The target is the cysteine-rich CPCC protein from Bacillales, possibly a single domain of it.

Target sequence: MQNLCLVCGYGQLYEPPVDERGISSDEICPCCGFHYGLDDDDIRDGMNVYEKWREDWISGGCLWFSEGRKPPEDWNPVRQLQGASGSLSENKK

Starting antibody Fv, numbered sequentially along each chain: VH: EVQLQESGTELVKPGASVKISCKASGYTFTNYYMHWVKQRPEQGLEWIGYIRPRNGDTKYNEKFKVKATLTADQSSSTAYMQLNSLTSEDSAVYFCKRPHTRGDEFDYWGQGTTLTVSS VL: DIELTQSPSSLSASLGGKVTITCKASQDIYKSLGWYQHKPGKGPRLLIHYASRLAPGIPSRFRGSGSGRDYSFSISNLEGGDIATYYCLQNVGGATFGGGTKLEIK

Modelled complex:
Amino acid sequence: MQNLCLVCGYGQLYEPPVDERGISSDEICPCCGFHYGLDDDDIRDGMNVYEKWREDWISGGCLWFSEGRKPPEDWNPVRQLQGASGSLSENKK
Amino acid sequence: EVQLQESGTELVKPGASVKISCKASGYTFTNYYMHWVKQRPEQGLEWIGYIRPRNGDTKYNEKFKVKATLTADQSSSTAYMQLNSLTSEDSAVYFCKRPHTRGDEFDYWGQGTTLTVSS
Amino acid sequence: DIELTQSPSSLSASLGGKVTITCKASQDIYKSLGWYQHKPGKGPRLLIHYASRLAPGIPSRFRGSGSGRDYSFSISNLEGGDIATYYCLQNVGGATFGGGTKLEIK
Repeated sequence: MQNLCLVCGYGQLYEPPVDERGISSDEICPCCGFHYGLDDDDIRDGMNVYEKWREDWISGGCLWFSEGRKPPEDWNPVRQLQGASGSLSENKK
Repeated sequence: EVQLQESGTELVKPGASVKISCKASGYTFTNYYMHWVKQRPEQGLEWIGYIRPRNGDTKYNEKFKVKATLTADQSSSTAYMQLNSLTSEDSAVYFCKRPHTRGDEFDYWGQGTTLTVSS
Repeated sequence: DIELTQSPSSLSASLGGKVTITCKASQDIYKSLGWYQHKPGKGPRLLIHYASRLAPGIPSRFRGSGSGRDYSFSISNLEGGDIATYYCLQNVGGATFGGGTKLEIK
């Protein structure tokens, strides 16, 4: 079972981003840079923090965030978005 | 103030190589990708590729994979593009570009480097 | 390879008028589409990113919209300073420019 980033759909997180109790992992997604436990801590009315981060990441060109953790050799952000579109859509608040 | 200052106009012969520079200032060079774009009047704008200055990772438009080599020098905050085996089709204006990103919605472009390849 | 088909290739319009330019992608690009203004002797200028978000300092008479494969860009209340070539750009899997639209104002 993949640990899937709720923002960008990257599938190889070290931990589930949010556990069954709703507690965030503290992991920074190496792909989009979303920091679970930090960037999801400030929720405002009508705001979907995963969706907002995704939009900003896409706007900037779907660039790989991590400097030390390299993308998989066949990494393709278009395929990543396509493969995860159902799951990403369901994370709306 | 963010600035991208490119090297000056180049006049070269077919078959030669040229190395175009793009010196960045006003921001942390290693925190942003650098893109390169080719402009010709009849063909418009074409994306060449990008480089990540901190680690040298690159991605190229398939059309330019053999033609162009992108490098960066962190110590001088300068990105480079080398163009090989020049032909008249390489005569163009070349731009470096720092993309907009999360937290900085400004897109910054160099002034352009005019390359003329004359037989 | 993602292609962008930009239409029309040229436009002529009056001061104070409105123009619309379209950009169609060969596949879904998830709103990863920007609109640029390019004047001779200068680098291109970002107007719109993420299909509809104005870049900083860009007046609201510039407008973008669209999703999936189909995107539109408009300029209202045209001014002489809007004479330029306009490009769409996608960057979801690399980058691709549209063919450009040359705007003249009579």

All structures and effects on binding here are a prediction model's best guesses, and none has been measured.

Design 1 makes heavy-chain Arg102→Tyr and light-chain Arg53→Tyr, and predicted affinity turns out far lower than at the start. In the starting design, Arg102 of CDR-H3 lies against target Trp53 and Asp56, while Arg53 of CDR-L2 forms salt bridges to target Glu55 and Asp56. The variant has no reliable pose. Removing two positive charges beside an acidic helix face may be the cause, but their effects cannot be separated here. The starting design remains the current lead.

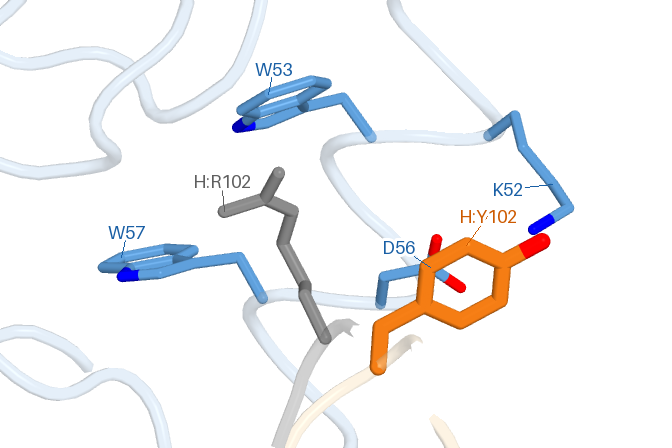
Heavy-chain Arg102→Tyr, laid onto the earlier pose near target Trp53 and Asp56, with the old side chain gray, the new one orange and target residues blue. The close-ups each come from a single predicted structure, whose polar contacts are dashed; the text follows the consensus of the predictions, so the two can differ.

If light-chain Ser32→Met is made, as in design 2, binding is likely to be much poorer. This CDR-L1 serine touches target Ile58 and hydrogen-bonds to its backbone. Methionine is longer and lacks the hydroxyl, and no dependable complex emerges. The site probably needs a small polar side chain.

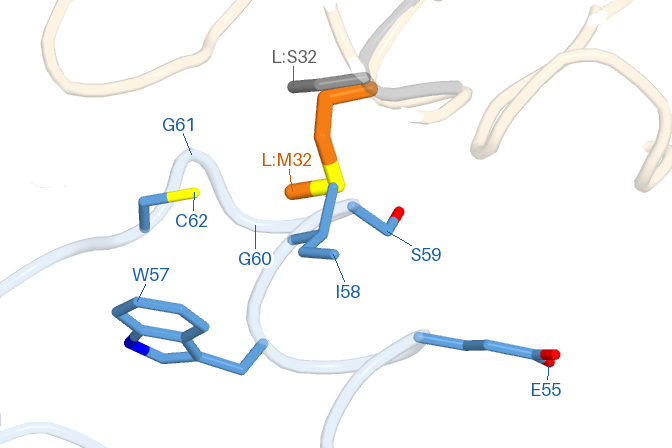
Light-chain Ser32→Met, overlaid on the earlier pose near target Ile58 and Ser59.

Design 3 combines heavy-chain Thr30→Asn with light-chain Ser32→Arg, and the computed verdict is strongly destabilizing for binding. Thr30 of CDR-H1 only grazes target Glu67, whereas Ser32 holds the Ile58 backbone. Again the antibody cannot be placed with confidence. Given design 2, crowding at position 32 is the likelier cause, although Asn30 is not tested alone.

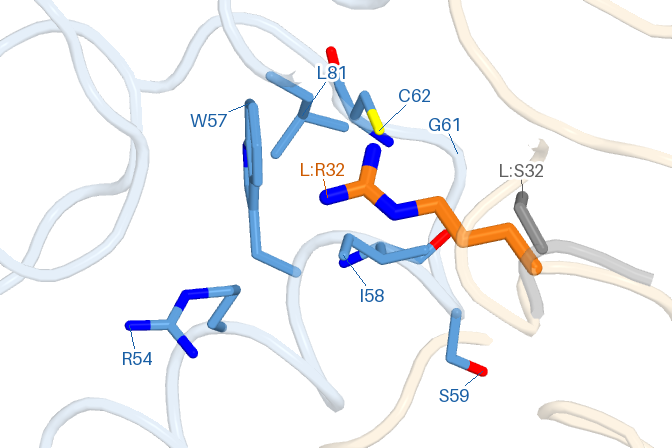
Light-chain Ser32→Arg, overlaid on the earlier pose near target Trp57, Ile58 and Cys62.

Design 4, with light-chain Asp28→Glu and Gly93→Asn, is flagged for higher predicted affinity. In CDR-L1, Asp28 has no stable contact, and the longer Glu28 just reaches target Val78. In CDR-L3, Gly93 skims target Pro77 and Val78, while Asn93 settles against Pro77. Light-chain Tyr30 loses its packing on target Gln82. Extra coverage of this helix may explain the gain, though neither mutation is isolated. Both carry forward in the current lead.

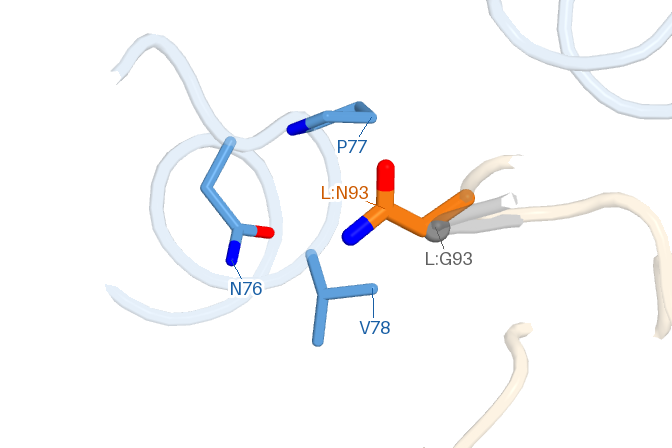
Light-chain Gly93→Asn beside target Asn76, Pro77 and Val78.

Against the target, design 5, with heavy-chain His100→Glu and light-chain Ser32→Thr, is predicted to perform far worse than the current lead. His100 of CDR-H3 hydrogen-bonds to the side chain and backbone of target Ser59, next to where Ser32 binds Ile58. The variant finds no convincing pose. Glutamate cannot donate a hydrogen bond to a backbone carbonyl, and threonine adds a methyl group to a seemingly tight site, so either could be responsible.

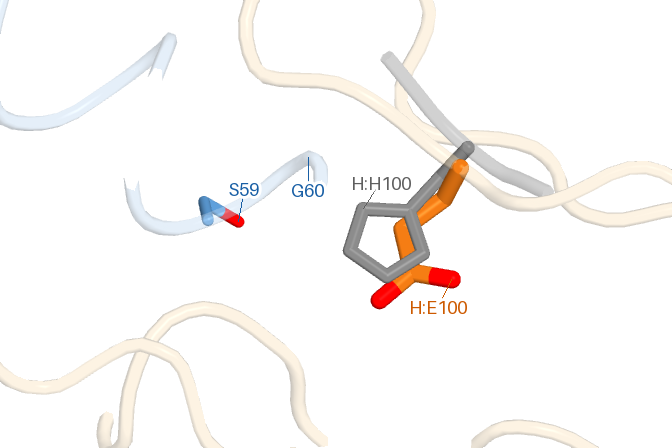
Heavy-chain His100→Glu, overlaid on the earlier pose beside target Ser59 and Gly60.

Following heavy-chain Arg54→Ser and light-chain Val92→Ile in design 6, predicted affinity turns out higher. In CDR-H2, Ser54 replaces the arginine's packing and salt bridge with a hydrogen bond to the same target residue, Glu67. In CDR-L3, Ile92 keeps the valine's contact with target Val78 and also reaches Cys62. Heavy-chain His100 loses its bond to the Ser59 side chain. The salt bridge appears dispensable, but the gain belongs to the pair, and both mutations enter the current lead.

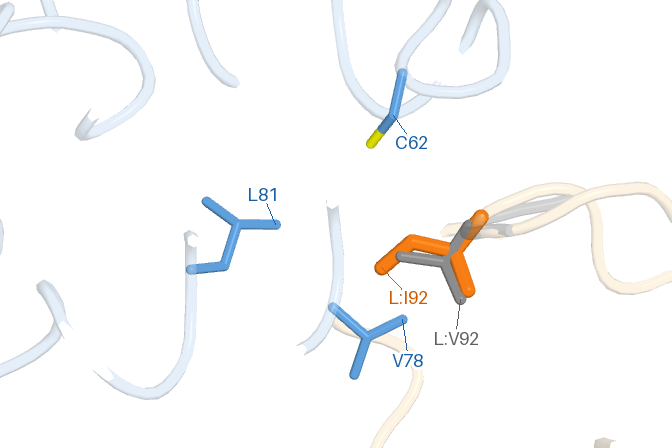
Light-chain Val92→Ile among target Cys62, Val78 and Leu81.

If heavy-chain Tyr50→Leu and light-chain Ile92→Leu are made, as in design 7, binding is likely to be much poorer. Tyr50 of CDR-H2 rests on target Leu63, and Ile92 on Cys62 and Val78. No trustworthy pose remains. Both replacements are hydrophobic, so shape may matter: leucine lacks the flat ring of tyrosine and branches farther from the backbone than isoleucine.

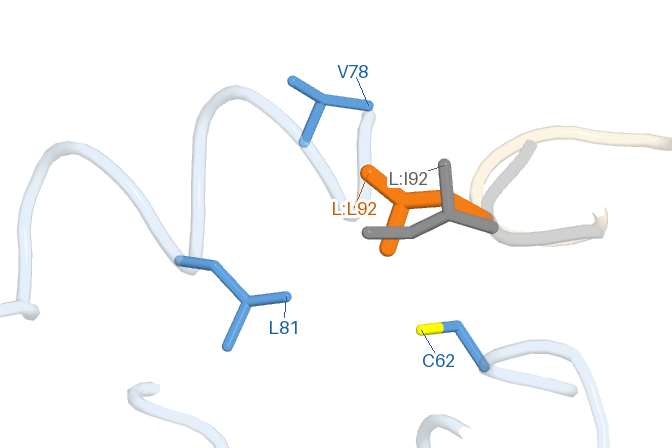
Light-chain Ile92→Leu with target Cys62, Val78 and Leu81.

Design 8 makes heavy-chain His100→Arg, and the computed verdict is destabilizing for binding. Arginine keeps the histidine's hydrogen bond to the target Ser59 backbone and adds one to its side chain. Elsewhere, heavy-chain Asn55 gains a bond to the target Glu67 backbone, and light-chain Asn91 loses one to the Ser59 backbone. These contacts do not clearly explain the decline, though a long, charged side chain may fit less well here.

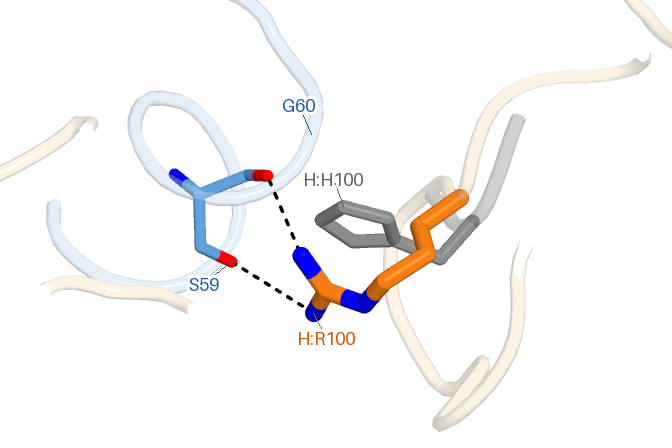
Heavy-chain His100→Arg beside target Ser59 and Gly60.

Design 9, with heavy-chain His100→Leu, is flagged for lower predicted affinity. Leucine cannot make the side-chain hydrogen bond to the target Ser59 backbone and only brushes Gly60. Taken with the arginine and glutamate variants, this suggests that the position suits a compact hydrogen-bond donor. His100 stays.

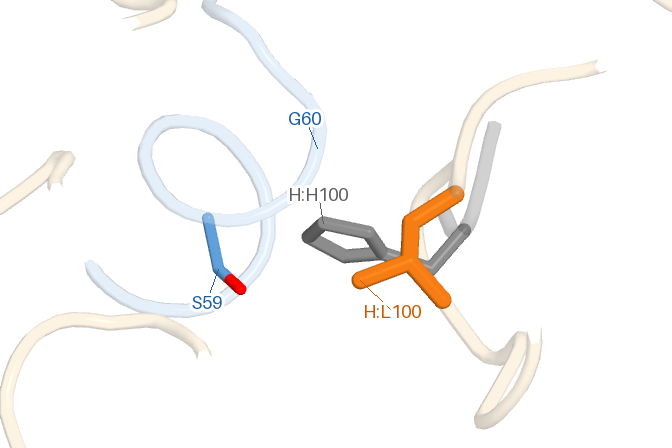
Heavy-chain His100→Leu beside target Ser59 and Gly60.

Against the target, design 10, with heavy-chain Tyr50→Arg and Ser54→Gly, is predicted to perform worse than the current lead. Tyr50's packing on target Leu63 and Ser54's bond to Glu67 both vanish, and neither new residue makes a lasting contact. Heavy-chain Arg52 also lets go of target Glu67 and the Ser66 backbone, although heavy-chain Thr30 gains a bond to Glu67. Together, the mutations seem to loosen the hold of CDR-H2 on this target loop.

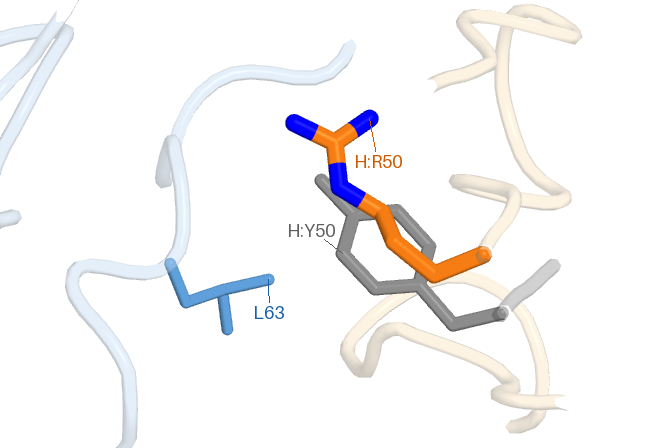
Heavy-chain Tyr50→Arg next to target Leu63.

Following light-chain Tyr30→Ile in design 11, predicted affinity turns out higher. The CDR-L1 tyrosine lies on target Leu81 and bonds to the Gln82 backbone. Isoleucine instead nestles against Ile58 and Val78, plausibly a better match for a branched aliphatic side chain. Light-chain Asn93 trades its Pro77 contact for a backbone-to-backbone bond with target Gly61, and light-chain Ile92 leaves Cys62. Heavy-chain Ser54 now packs against target Glu67, and heavy-chain Asn55 bonds to its backbone. This design becomes the current lead.

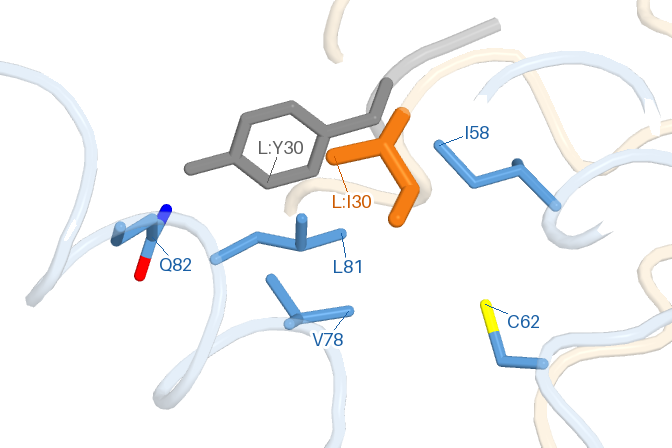
Light-chain Tyr30→Ile among target Ile58, Val78, Leu81 and Gln82.

If heavy-chain Tyr50→Ser and light-chain Tyr50→Trp are made, as in design 12, binding is likely to be much poorer. The heavy-chain tyrosine covers target Leu63, while the light-chain one, in CDR-L2, lies along target Glu55, Ile58 and Ser59. The variant's placement is too uncertain to read contacts from. Serine may leave Leu63 uncovered, and tryptophan may crowd the helix. Every replacement of heavy-chain Tyr50 so far accompanies a decline, but always alongside a second mutation.

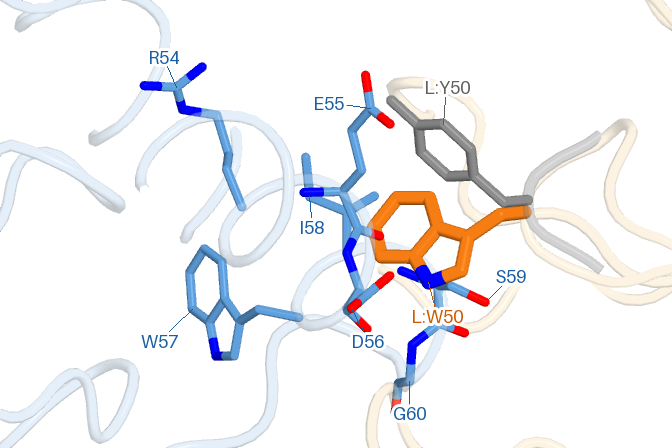
Light-chain Tyr50→Trp, overlaid on the earlier pose near target Glu55, Ile58 and Ser59.

Design 13 makes heavy-chain Pro99→Asn, and the computed verdict is roughly neutral for binding. Neither residue at this CDR-H3 position keeps a contact with the target, which probably explains the tolerance. Light-chain Asn91 loses its packing on target Gly61 at little apparent cost. The current lead keeps Pro99.

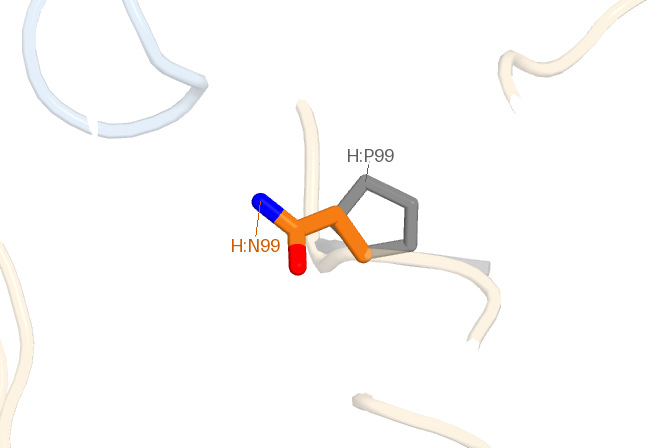
Heavy-chain Pro99→Asn, with no target residue close enough to draw.

Design 14, with heavy-chain Arg52→Leu and light-chain Arg53→Leu, is flagged for much lower predicted affinity. Arg52 of CDR-H2 bonds to the backbone of target Trp64, Phe65 and Ser66 and lies against Glu67, whereas Leu52 makes no stable contact. Leu53 gives up the salt bridges to target Glu55 and Asp56 and only skims Glu55. Heavy-chain Tyr33 also loses its bond to Trp64, and heavy-chain Ser54 and Asn55 lose Glu67. This wider unraveling suggests that Arg52 anchors the target loop, although the light-chain mutation may contribute.

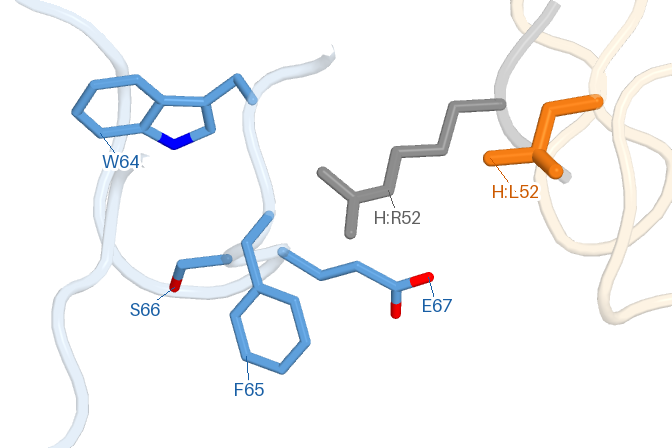
Heavy-chain Arg52→Leu beside target Trp64, Phe65, Ser66 and Glu67.

Against the target, design 15, with light-chain Arg53→Tyr alone, is predicted to perform on a par with the current lead. Tyrosine gives up the salt bridges to target Glu55 and Asp56, but it packs against Glu55 and hydrogen-bonds to it. It also removes a positive charge from beside target Lys52, so gains and losses may cancel. This points to heavy-chain Arg102→Tyr as the likelier problem in design 1, though the background differs. Arg53 is retained.

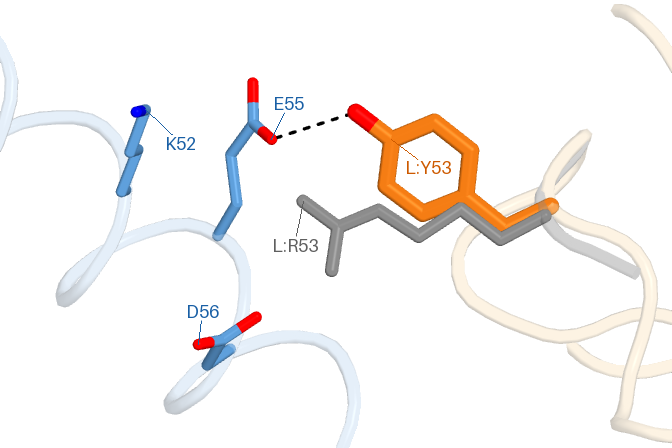
Light-chain Arg53→Tyr near target Lys52, Glu55 and Asp56.

Following light-chain Glu28→Asp and Ile92→Val in design 16, predicted affinity turns out essentially unchanged. Both restore starting residues. Glu28 only grazes target Val78 and Gln82, while Asp28 hydrogen-bonds to Gln82. Val92 keeps the isoleucine's contact with Val78 and adds Pro77. The earlier gains may therefore owe more to light-chain Asn93 and heavy-chain Ser54, but neither is tested alone. The current lead keeps Glu28 and Ile92.

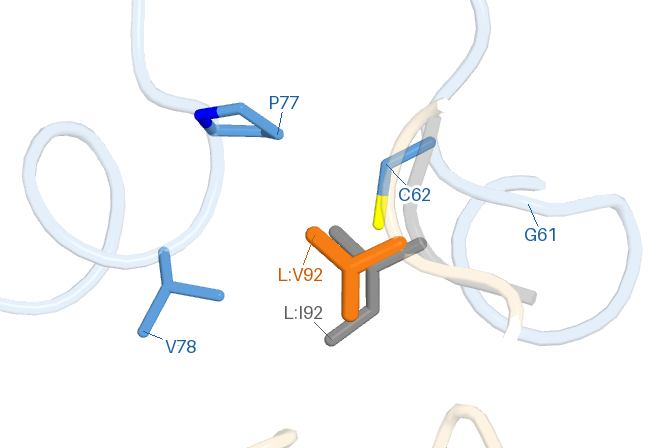
Light-chain Ile92→Val near target Cys62, Pro77 and Val78.

If heavy-chain Tyr33→Ser is made, as in design 17, binding is likely to be poorer. This CDR-H1 tyrosine lies on target Leu63 and bonds to the Trp64 backbone, and serine, presumably too short, does neither. Heavy-chain Arg52 also loses target Glu67 and its bonds to Phe65 and Ser66, while light-chain Ile92 regains Cys62. The ring thus seems to support the neighboring arginine as well as bind the loop itself.

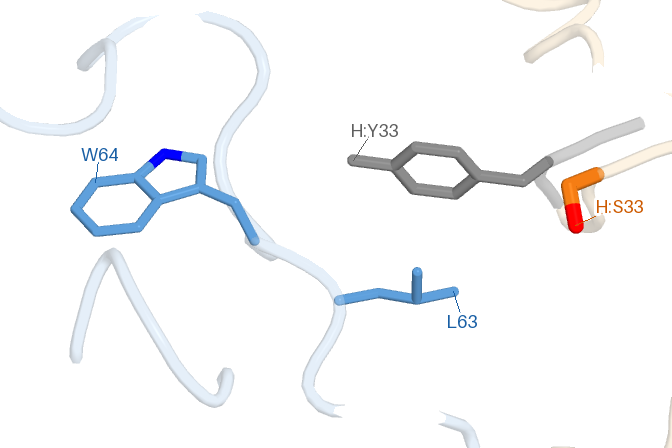
Heavy-chain Tyr33→Ser beside target Leu63 and Trp64.

The best design overall is design 11, which carries heavy-chain Arg54→Ser and light-chain Asp28→Glu, Tyr30→Ile, Val92→Ile and Gly93→Asn. It is predicted to bind far better than the starting design, with moderate confidence in the modelled interface.

Final sequence: VH: EVQLQESGTELVKPGASVKISCKASGYTFTNYYMHWVKQRPEQGLEWIGYIRPSNGDTKYNEKFKVKATLTADQSSSTAYMQLNSLTSEDSAVYFCKRPHTRGDEFDYWGQGTTLTVSS VL: DIELTQSPSSLSASLGGKVTITCKASQEIIKSLGWYQHKPGKGPRLLIHYASRLAPGIPSRFRGSGSGRDYSFSISNLEGGDIATYYCLQNINGATFGGGTKLEIK

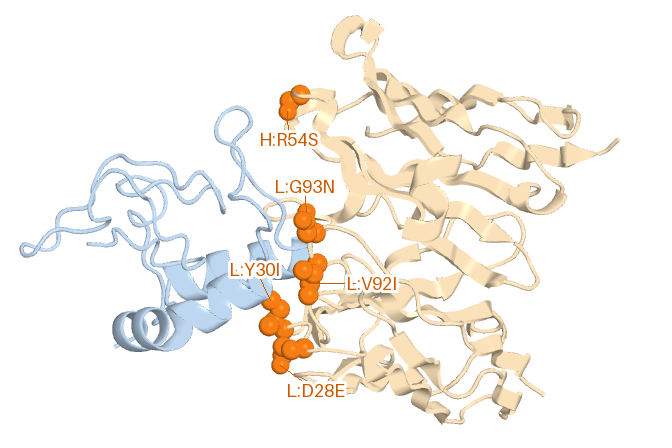
The final complex, with the target pale blue, the antibody pale orange and the side chains that differ from the start as orange spheres.

On the target loop from Leu63 to Lys70, the predictions favor aromatic rings over Leu63 and hydrogen-bond donors facing the backbone. Heavy-chain Tyr33, Tyr50 and Arg52 supply these, with the clearest evidence for Tyr33. Heavy-chain Ser54 and Asn55 meet Glu67 without needing a salt bridge, and the unvaried heavy-chain Asp57 pairs with Lys70.

Around target Ile58 and Ser59, they favor compact donors, namely light-chain Ser32 and heavy-chain His100, alongside light-chain His49, Tyr50 and Asn91. On the acidic face of that helix, heavy-chain Arg102 appears worth keeping, while light-chain position 53 accepts arginine or tyrosine. Near target Val78, they favor branched aliphatic side chains: isoleucine at light-chain position 30, where it also reaches Ile58, and isoleucine or valine at 92, followed by Asn93.

The predictions argue against bulk at light-chain position 32, long charged or purely nonpolar replacements for heavy-chain His100, and stripping away the rings or the arginine that hold the target loop.